The target is a thioredoxin-like protein from the fungal family Pyronemataceae. The binder is a minibinder of 75 residues, and it meets the target mainly through two helices, helix 3 and helix 4, and the loop between them. The site poses a mixed chemical problem: greasy side chains sit beside exposed backbone that wants hydrogen bonds, with charges of both signs at the edge. A good binder must cover the first, satisfy the second and match the third. Every structure and every verdict on binding below is computed by a structure prediction model; no assay has measured any of it.

Target sequence: MLTPLRPSLRLALRATATATRGFSSTPTPAAVRIFDPITRRDDFHTTTRLATTANTPLIAFWTASFCPSCRSIKPKIMEYLENRDEGLPDIMFCEVELDAQGGNVAELGGRYMISTLPTLLSFQRGEPVQDSRWTDIRAMSKKERIAEWIEEQAKGKGATGNISFGGLFR

Starting binder sequence: MDELFEEYLEELIEEGKGEELLRRNPEARRELRRLYREQKDNGGLPTSREDYRKFVAFQVDQIVRMYEEEAARRQ

Folding the sequences together gives this model.
Amino acid sequence: MLTPLRPSLRLALRATATATRGFSSTPTPAAVRIFDPITRRDDFHTTTRLATTANTPLIAFWTASFCPSCRSIKPKIMEYLENRDEGLPDIMFCEVELDAQGGNVAELGGRYMISTLPTLLSFQRGEPVQDSRWTDIRAMSKKERIAEWIEEQAKGKGATGNISFGGLFR
Amino acid sequence: MDELFEEYLEELIEEGKGEELLRRNPEARRELRRLYREQKDNGGLPTSREDYRKFVAFQVDQIVRMYEEEAARRQ
């Protein structure tokens, strides 16, 4: 019945240290929910369902351990998210480690056409947003460009459901 | 570096990775080379031999998965 408009907040409380095991969402004081890195396909599906139920955009950062740009860009994204203004629209974020073993997470790379790394891709209601795909490593290395892109996704607009191989979109 | 990419690609194909697609479909092979070039031009290629081979294997797996997803959608 009641929909909390704003989490009342746990302002970086130590209580989060006691709760987490394998699946975790750490509440933050900003209007953002950051999940533990995804290493299993089923955990990604659970995460998209949580975002869908919350009617909240999910930003997915697609990586692999052999990707040096992924290592350099991740801290910049996390710094922005951890310091994001609480008055902005709610968003959710997860990293997807495509080379993780044992959880079939690599299937997601094919499903969402993740062809270069890193890739940022936004999801709404469990579906990728067509125009959100971002692969420009040079731009993605700049904090102001990261902020701009994230806030564009937070508006919740864009066409969804288009997971097509590139030859059709010339 | 492009020579190394082609060497690892041929090794992977001989191991059976992506073999049916990549031997039979010149368009898929051209698309794989385009994706490799896109990653190379964008930066972020691995610098160690071990990671570079993992990257090539990843790209082969991804092109195969992408083609499989496209085929499934047409059914």

On the target, Phe66, Leu98, Leu117 and Ile137 supply much of the greasy surface, Gly109 and Ile114 offer backbone, and Glu107 and Arg111 carry charge. Each mutant below is compared with the running best, which at first is the starting design.

## Mutant 1: E38R and Q39E

What is the likely effect of E38R with Q39E, two neighbouring replacements on helix 3?

Likely a large loss in binding, so the running best stays. In the running best, both side chains lie against the target's Thr116, and Gln39 also hydrogen-bonds to the backbone of Leu117. Arg38 and Glu39 still touch Thr116, but that hydrogen bond is gone. A plausible reason is that Glu39 brings a charge to this surface without finding a partner for it.

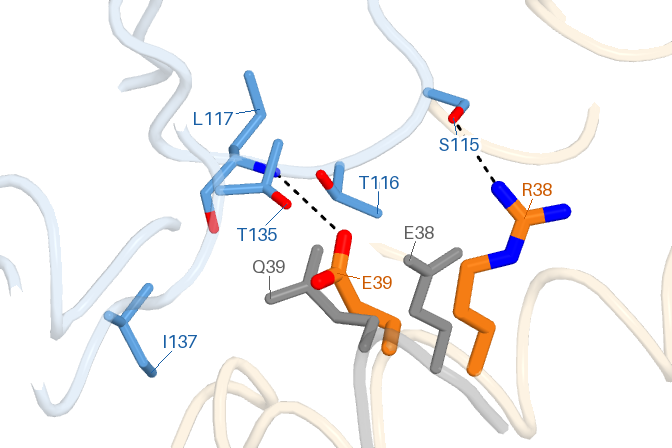
Close-up of Q39E and E38R, with the old side chains gray, the new ones orange and the target's Ser115, Thr116, Leu117, Thr135 and Ile137 blue. In every panel, a dashed line is a polar contact in that particular model; the text follows the consensus of the predictions, so the two can differ.

## Mutant 2: G44Y and Q62N

Does G44Y, in the loop, combined with Q62N, on helix 4, strengthen or weaken the complex with the target?

It is predicted to weaken it greatly, and neither replacement is kept. Gly44 only grazes the target's Pro68 and Ser69, while Gln62 rests on Gly109 and hydrogen-bonds to the backbone of Gly109 and Ile114. The model places neither new side chain reliably, so there are no new contacts to read. Asn is shorter than Gln and may reach the backbone less well, but the bulky Tyr44 could equally be to blame.

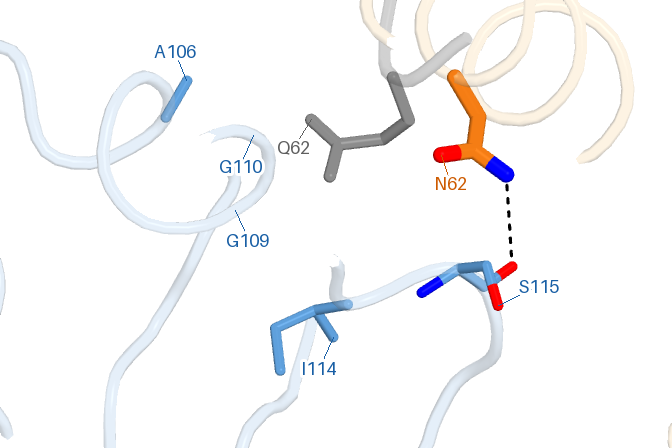
Close-up of Q62N, with the target's Ala106, Gly109, Gly110, Ile114 and Ser115.

## Mutant 3: G43S and Q62E

For my report I need a short answer, if you would be so kind: what is the expected effect of G43S, in the loop, with Q62E, on helix 4?

Expected to diminish binding, by a wide margin; the running best is unchanged. Ser43 does gain contacts: its backbone hydrogen-bonds to the target's Ser69, its side chain to the backbone of Leu117, and it touches Ile137. Glu62, however, gives up Gln62's hydrogen bonds and merely brushes Ala106. The whole binder shifts, and Leu35, Asn42 and Phe58 lose contacts with Ser115, Ile137 and Leu117. A new salt bridge from the binder's Asp51 to the target's Arg71 apparently does not repay this.

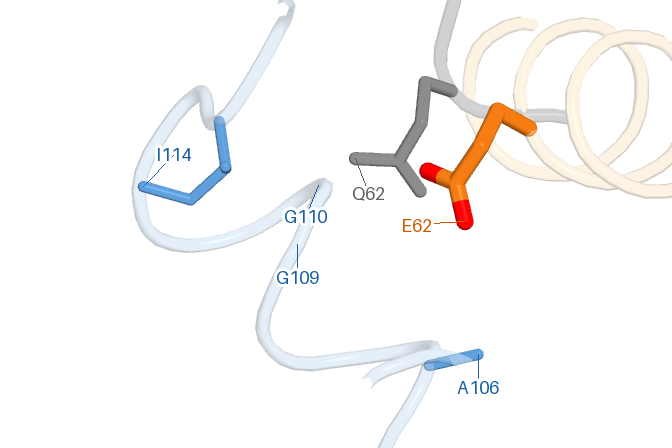
Close-up of Q62E, with the target's Ala106, Gly109, Gly110 and Ile114.

## Mutant 4: N42H and R73W

What is the likely effect of N42H, on helix 3, and R73W, near the end of helix 4?

Likely a loss in binding, so both are dropped. Asn42 hydrogen-bonds to the backbone of the target's Thr135 and Ile137 and lies on Ile137; His42 only skims those two residues. Arg73 hydrogen-bonds to the backbone of Ile163, whereas Trp73 holds no lasting contact. Lost polar contacts at both positions probably contribute, but the pair cannot be split.

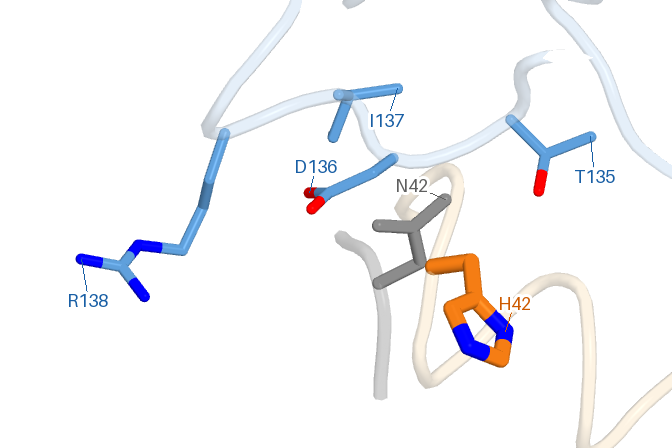
Close-up of N42H, with the target's Thr135, Asp136, Ile137 and Arg138.

## Mutant 5: Q39D and R73M

Does pairing Q39D, on helix 3, with R73M, on helix 4, strengthen or weaken the complex?

The prediction is that it weakens it severely, and the running best stands. What is at stake is Gln39's contact with the target's Thr116, its hydrogen bond to the backbone of Leu117, and Arg73's hydrogen bond to the backbone of Ile163. Neither new side chain is placed with confidence. Asp39 is shorter than Gln and charged, Met73 cannot replace a charged, hydrogen-bonding group, and either may matter.

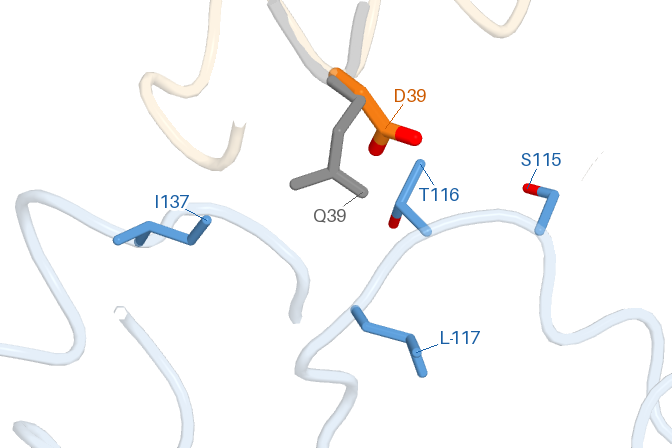
Close-up of Q39D, with the target's Ser115, Thr116, Leu117 and Ile137.

## Mutant 6: G44Y and Q62E

A short answer once more, please: what is the expected effect on binding of G44Y in the loop and Q62E on helix 4?

Expected to diminish binding strongly; neither is carried forward. Gly44 lightly touches the target's Pro68 and Ser69, and Gln62 serves the backbone of Gly109 and Ile114. The new side chains have no trustworthy position, so the contacts cannot explain the result. A charge at 62 and bulk at 44 are both suspects.

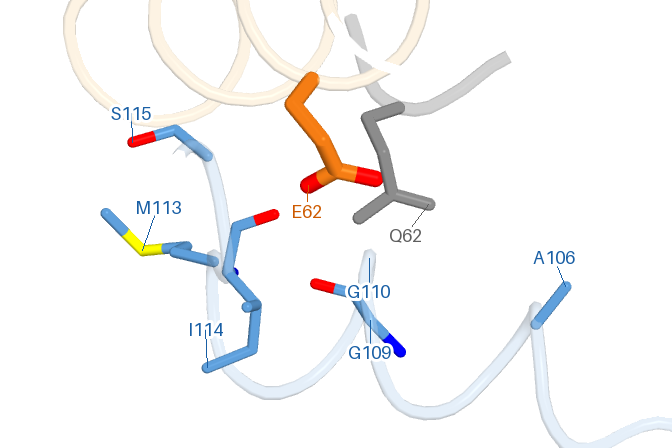
Close-up of Q62E, with the target's Ala106, Gly109, Gly110, Met113, Ile114 and Ser115.

## Mutant 7: P46W and K54F

What is the likely effect of P46W, in the loop, and K54F, on helix 4, two replacements that add aromatic surface?

Likely a loss in binding, and the running best remains. Pro46 and Lys54 both lie against the target's Phe66. Trp46 spreads over Phe66, Cys67 and Pro68, Phe54 keeps Phe66, and the backbones of the binder's Asn42 and the target's Arg138 form a hydrogen bond. On contacts alone this looks like an improvement, so they do not explain the predicted loss.

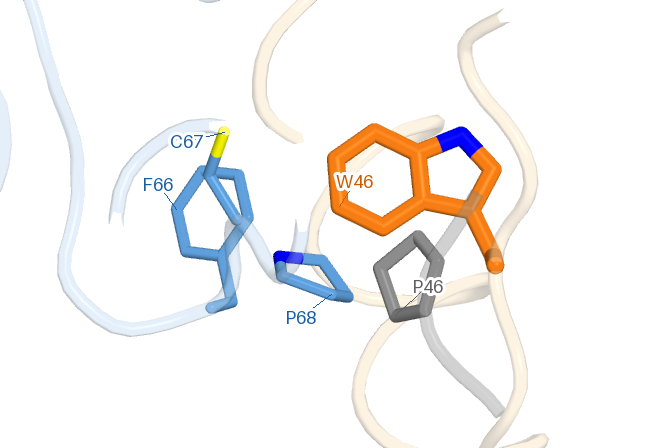
Close-up of P46W, with the target's Phe66, Cys67 and Pro68.

## Mutant 8: L45Y and F58H

Does L45Y, in the loop, together with F58H, on helix 4, strengthen or weaken the complex?

It weakens it, by a large predicted margin, and both are discarded. Leu45 has only slight contact with the target's Pro68, but Phe58 lies against Phe66, Leu98 and Leu117. The model gives no dependable position for either new side chain. His is smaller and more polar than Phe, which probably suits that greasy surface less well.

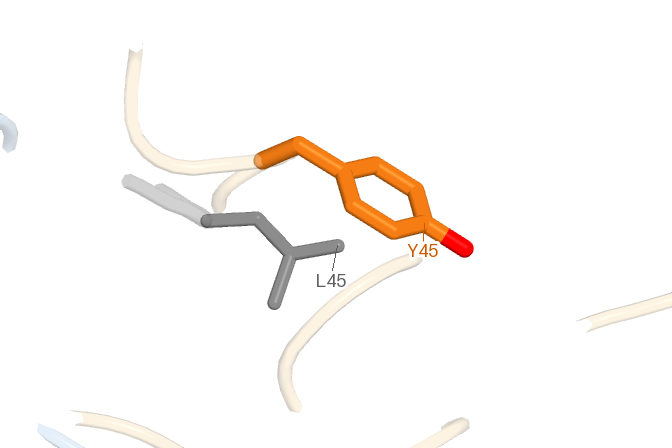
Close-up of L45Y laid onto the earlier design's pose, with no target residue close enough to be drawn.

## Mutant 9: N42Q and F55M

Briefly, for the report: what is the expected effect on binding of N42Q, on helix 3, with F55M, on helix 4?

Expected to enhance binding; Gln42 and Met55 enter the running best. Gln42 keeps Asn42's contact with the target's Ile137 but loses the hydrogen bonds to the backbone of Thr135 and Ile137. Met55 stays on Phe66, as Phe55 did. Elsewhere, the binder's Arg65 gains a hydrogen bond to the backbone of Ala106. That may help, but these contacts do not clearly account for the gain.

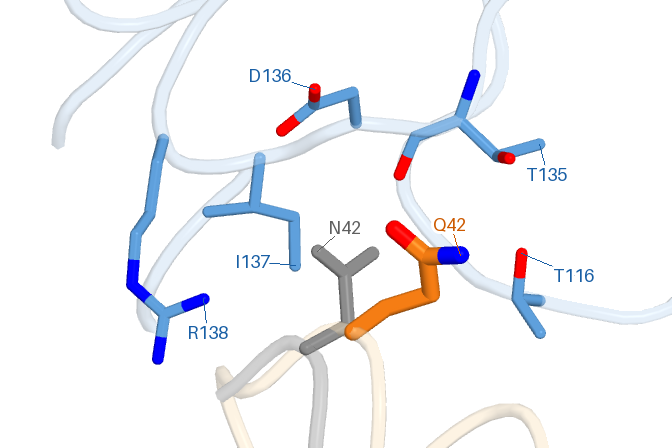
Close-up of N42Q, with the target's Thr116, Thr135, Asp136, Ile137 and Arg138.

## Mutant 10: E31L and L35F

What is the likely effect of E31L and L35F, one helical turn apart on helix 3?

Likely no real change, so the running best keeps Glu31 and Leu35. Glu31 has no lasting contact, while Leu31 reaches the target's Phe169. Phe35 sits on Ser115 just as Leu35 did. Arg65 loses its hydrogen bond to the backbone of Ala106, which may offset the added greasy contact.

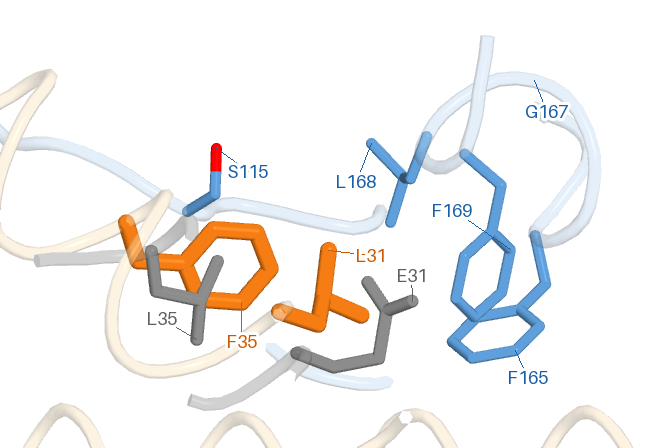
Close-up of L35F and E31L, with the target's Ser115, Phe165, Gly167, Leu168 and Phe169.

## Mutant 11: L35F and Q39I

Does L35F combined with Q39I, also on helix 3, strengthen or weaken the complex?

It is predicted to strengthen it, and Phe35 and Ile39 join the running best. Phe35 touches the target's Phe169 as well as Ser115. Ile39 keeps Thr116 but gives up Gln39's hydrogen bond to the backbone of Leu117. Asp41's backbone now hydrogen-bonds to Arg138 and Gln42 meets Asp136, though Arg65's hydrogen bond is lost again. Added nonpolar surface is a reasonable explanation, shared between the two replacements.

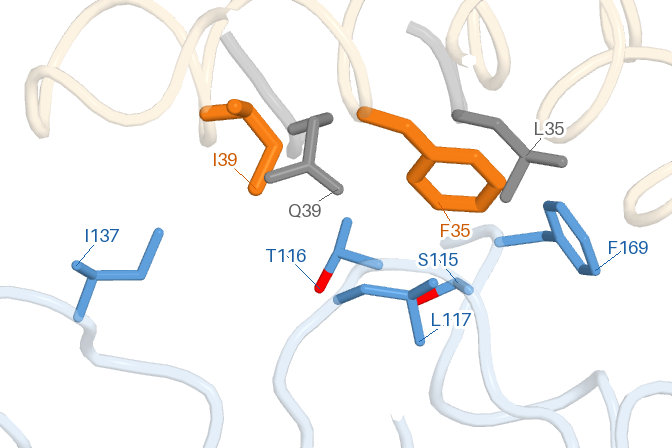
Close-up of Q39I and L35F, with the target's Ser115, Thr116, Leu117, Ile137 and Phe169.

## Mutant 12: F35Q and Y67H

If you would be so kind, a short answer: what is the expected effect of F35Q, on helix 3, and Y67H, on helix 4?

Expected to diminish binding, so Phe35 and Tyr67 stay. Gln35 touches the target's Ser115 and Thr116 but leaves Phe169. Tyr67 rests on Phe165, and His67 finds no lasting contact. Both replacements take aromatic or greasy surface away from a phenylalanine, a likely cost.

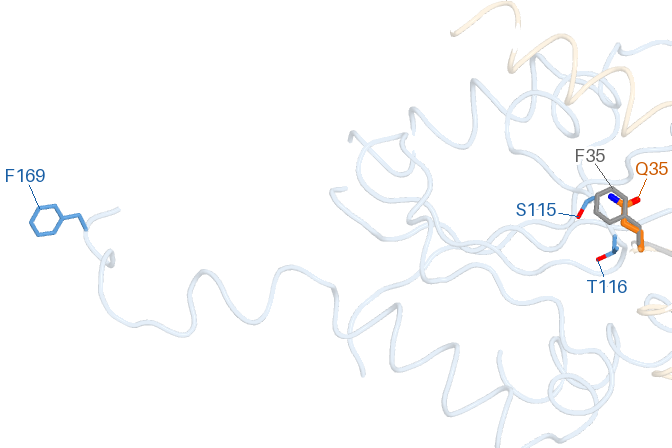
Close-up of F35Q, with the target's Ser115, Thr116 and Phe169.

## Mutant 13: G44M and Q62H

What is the likely effect of G44M, in the loop, with Q62H, on helix 4?

Likely a large loss in binding, and the running best is untouched. Gly44 skirts the target's Pro68, Ser69 and Ile137; Gln62 lies on Gly109 and Ile114 and hydrogen-bonds to the backbone of both. Neither Met44 nor His62 is confidently placed, so the contacts cannot say which one does the harm.

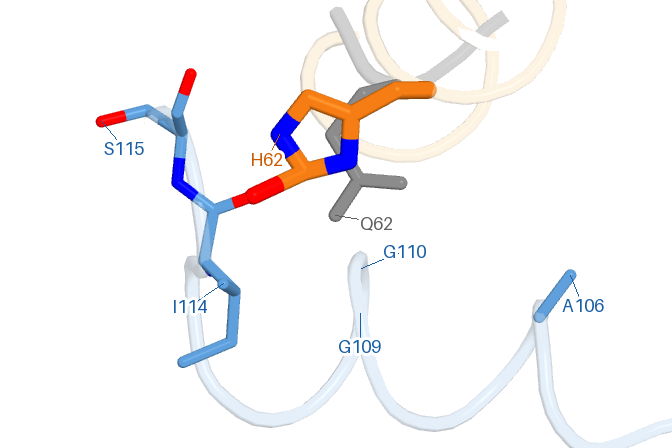
Close-up of Q62H, with the target's Ala106, Gly109, Gly110, Ile114 and Ser115.

## Mutant 14: E31D and F35L

Does changing helix 3 by E31D and F35L strengthen or weaken the complex?

The prediction is that it weakens it, so neither is adopted. Leu35 keeps the target's Ser115 but loses Phe169, and Asp31, shorter than Glu31, loses a faint touch on the same residue. Gln42 also parts from Asp136. Less contact with Phe169 is the likeliest reason.

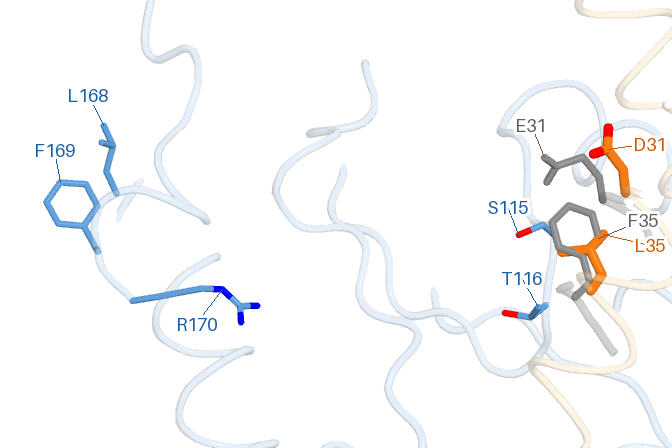
Close-up of F35L and E31D, with the target's Ser115, Thr116, Leu168, Phe169 and Arg170.

## Mutant 15: L45Y and E70Y

In brief, what is the expected effect on binding of L45Y, in the loop, and E70Y, on helix 4?

Expected to have no real effect; the running best keeps Leu45 and Glu70. Tyr45 touches the target's Pro68 as lightly as Leu45 did. Glu70 lies on Phe165 and hydrogen-bonds to its backbone, and Tyr70 loses both contacts. Met55 gains Cys67, which may compensate.

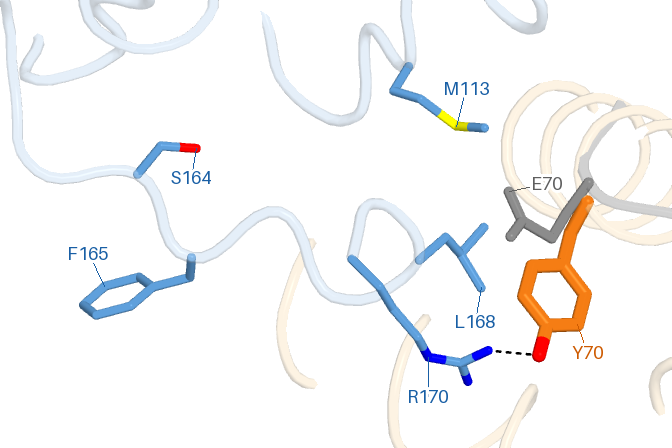
Close-up of E70Y, with the target's Met113, Ser164, Phe165, Leu168 and Arg170.

## Mutant 16: M55Y and Q62M

What is the likely effect of M55Y and Q62M, both on helix 4?

Likely a gain in binding, and Tyr55 and Met62 enter the running best. Met55 touches only the target's Phe66; Tyr55 covers Phe66 and Leu117 and hydrogen-bonds to the backbone of Leu117. Met62 loses Gln62's hydrogen bonds but lies on Ala106 and Gly109. Ile39 also reaches Ile137, and Gln59 hydrogen-bonds to the backbone of Ser115. Tyr's mix of aromatic ring and polar group plausibly helps, though Met62 may share the credit.

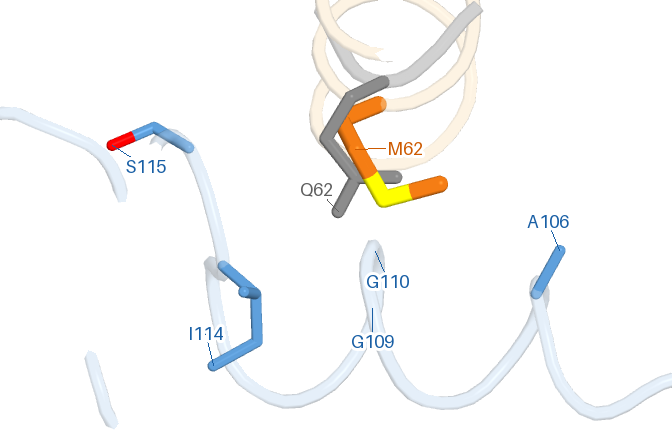
Close-up of Q62M, with the target's Ala106, Gly109, Gly110, Ile114 and Ser115.

## Mutant 17: M62L and E69D

Does M62L with E69D, again on helix 4, strengthen or weaken the complex?

It weakens it, by a wide predicted margin, and Met62 and Glu69 are retained. Leu62 still finds the target's Gly109, Ile114 and Ser115. Glu69 forms a salt bridge with Arg111, despite lying near the like-charged Glu107; the shorter Asp69 hydrogen-bonds to Arg111's backbone instead. Met66 also loses Ile114 and Ser115. The lost salt bridge is a plausible cause, but not an isolated one.

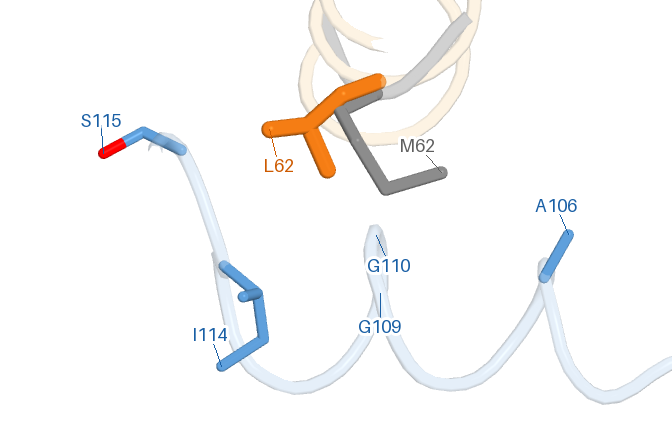
Close-up of M62L, with the target's Ala106, Gly109, Gly110, Ile114 and Ser115.

## The resulting design

The overall best is therefore the design holding L35F, Q39I, N42Q, F55Y and Q62M, predicted to bind far better than the start. In its final model, Gln42 hydrogen-bonds to the backbone of the target's Thr135 and Ile137.

Final binder sequence: MDELFEEYLEELIEEGKGEELLRRNPEARRELRRFYREIKDQGGLPTSREDYRKYVAFQVDMIVRMYEEEAARRQ

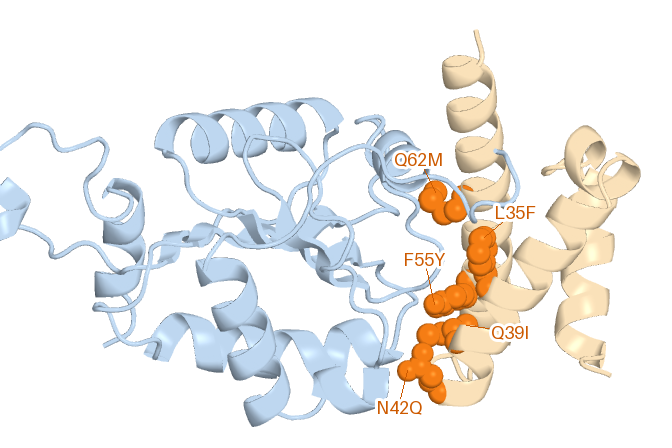
The whole final complex, with the target pale blue, the binder pale orange and the side chains that differ from the start as orange spheres.

## What this target wants from a binder

The predictions favor a greasy, partly aromatic centre. Phe58 should stay aromatic over Phe66, Leu98 and Leu117, and position 55 does well with Tyr, which adds a hydrogen bond to Leu117's backbone. On helix 3, position 39 favors nonpolar Ile over the acids Asp and Glu, while position 35 seems to favor Phe, although Phe beside Leu31 brings no gain.

Around this centre, polar groups need partners. Gln suits position 42, and Glu69 is worth keeping opposite Arg111. At position 62, Met appears in the best design, while Asn, Glu, His and Leu all appear in mutants with large predicted losses. Each of those came with a second replacement, so the preference for Met is suggestive, not proven.

The predictions also advise against bulk at Gly44, against trading Pro46 and Lys54 together for aromatics, and, less certainly, against losing Arg73. Positions 45 and 70 look more tolerant. More contact alone is not a reliable guide: the broad Trp46 shows that.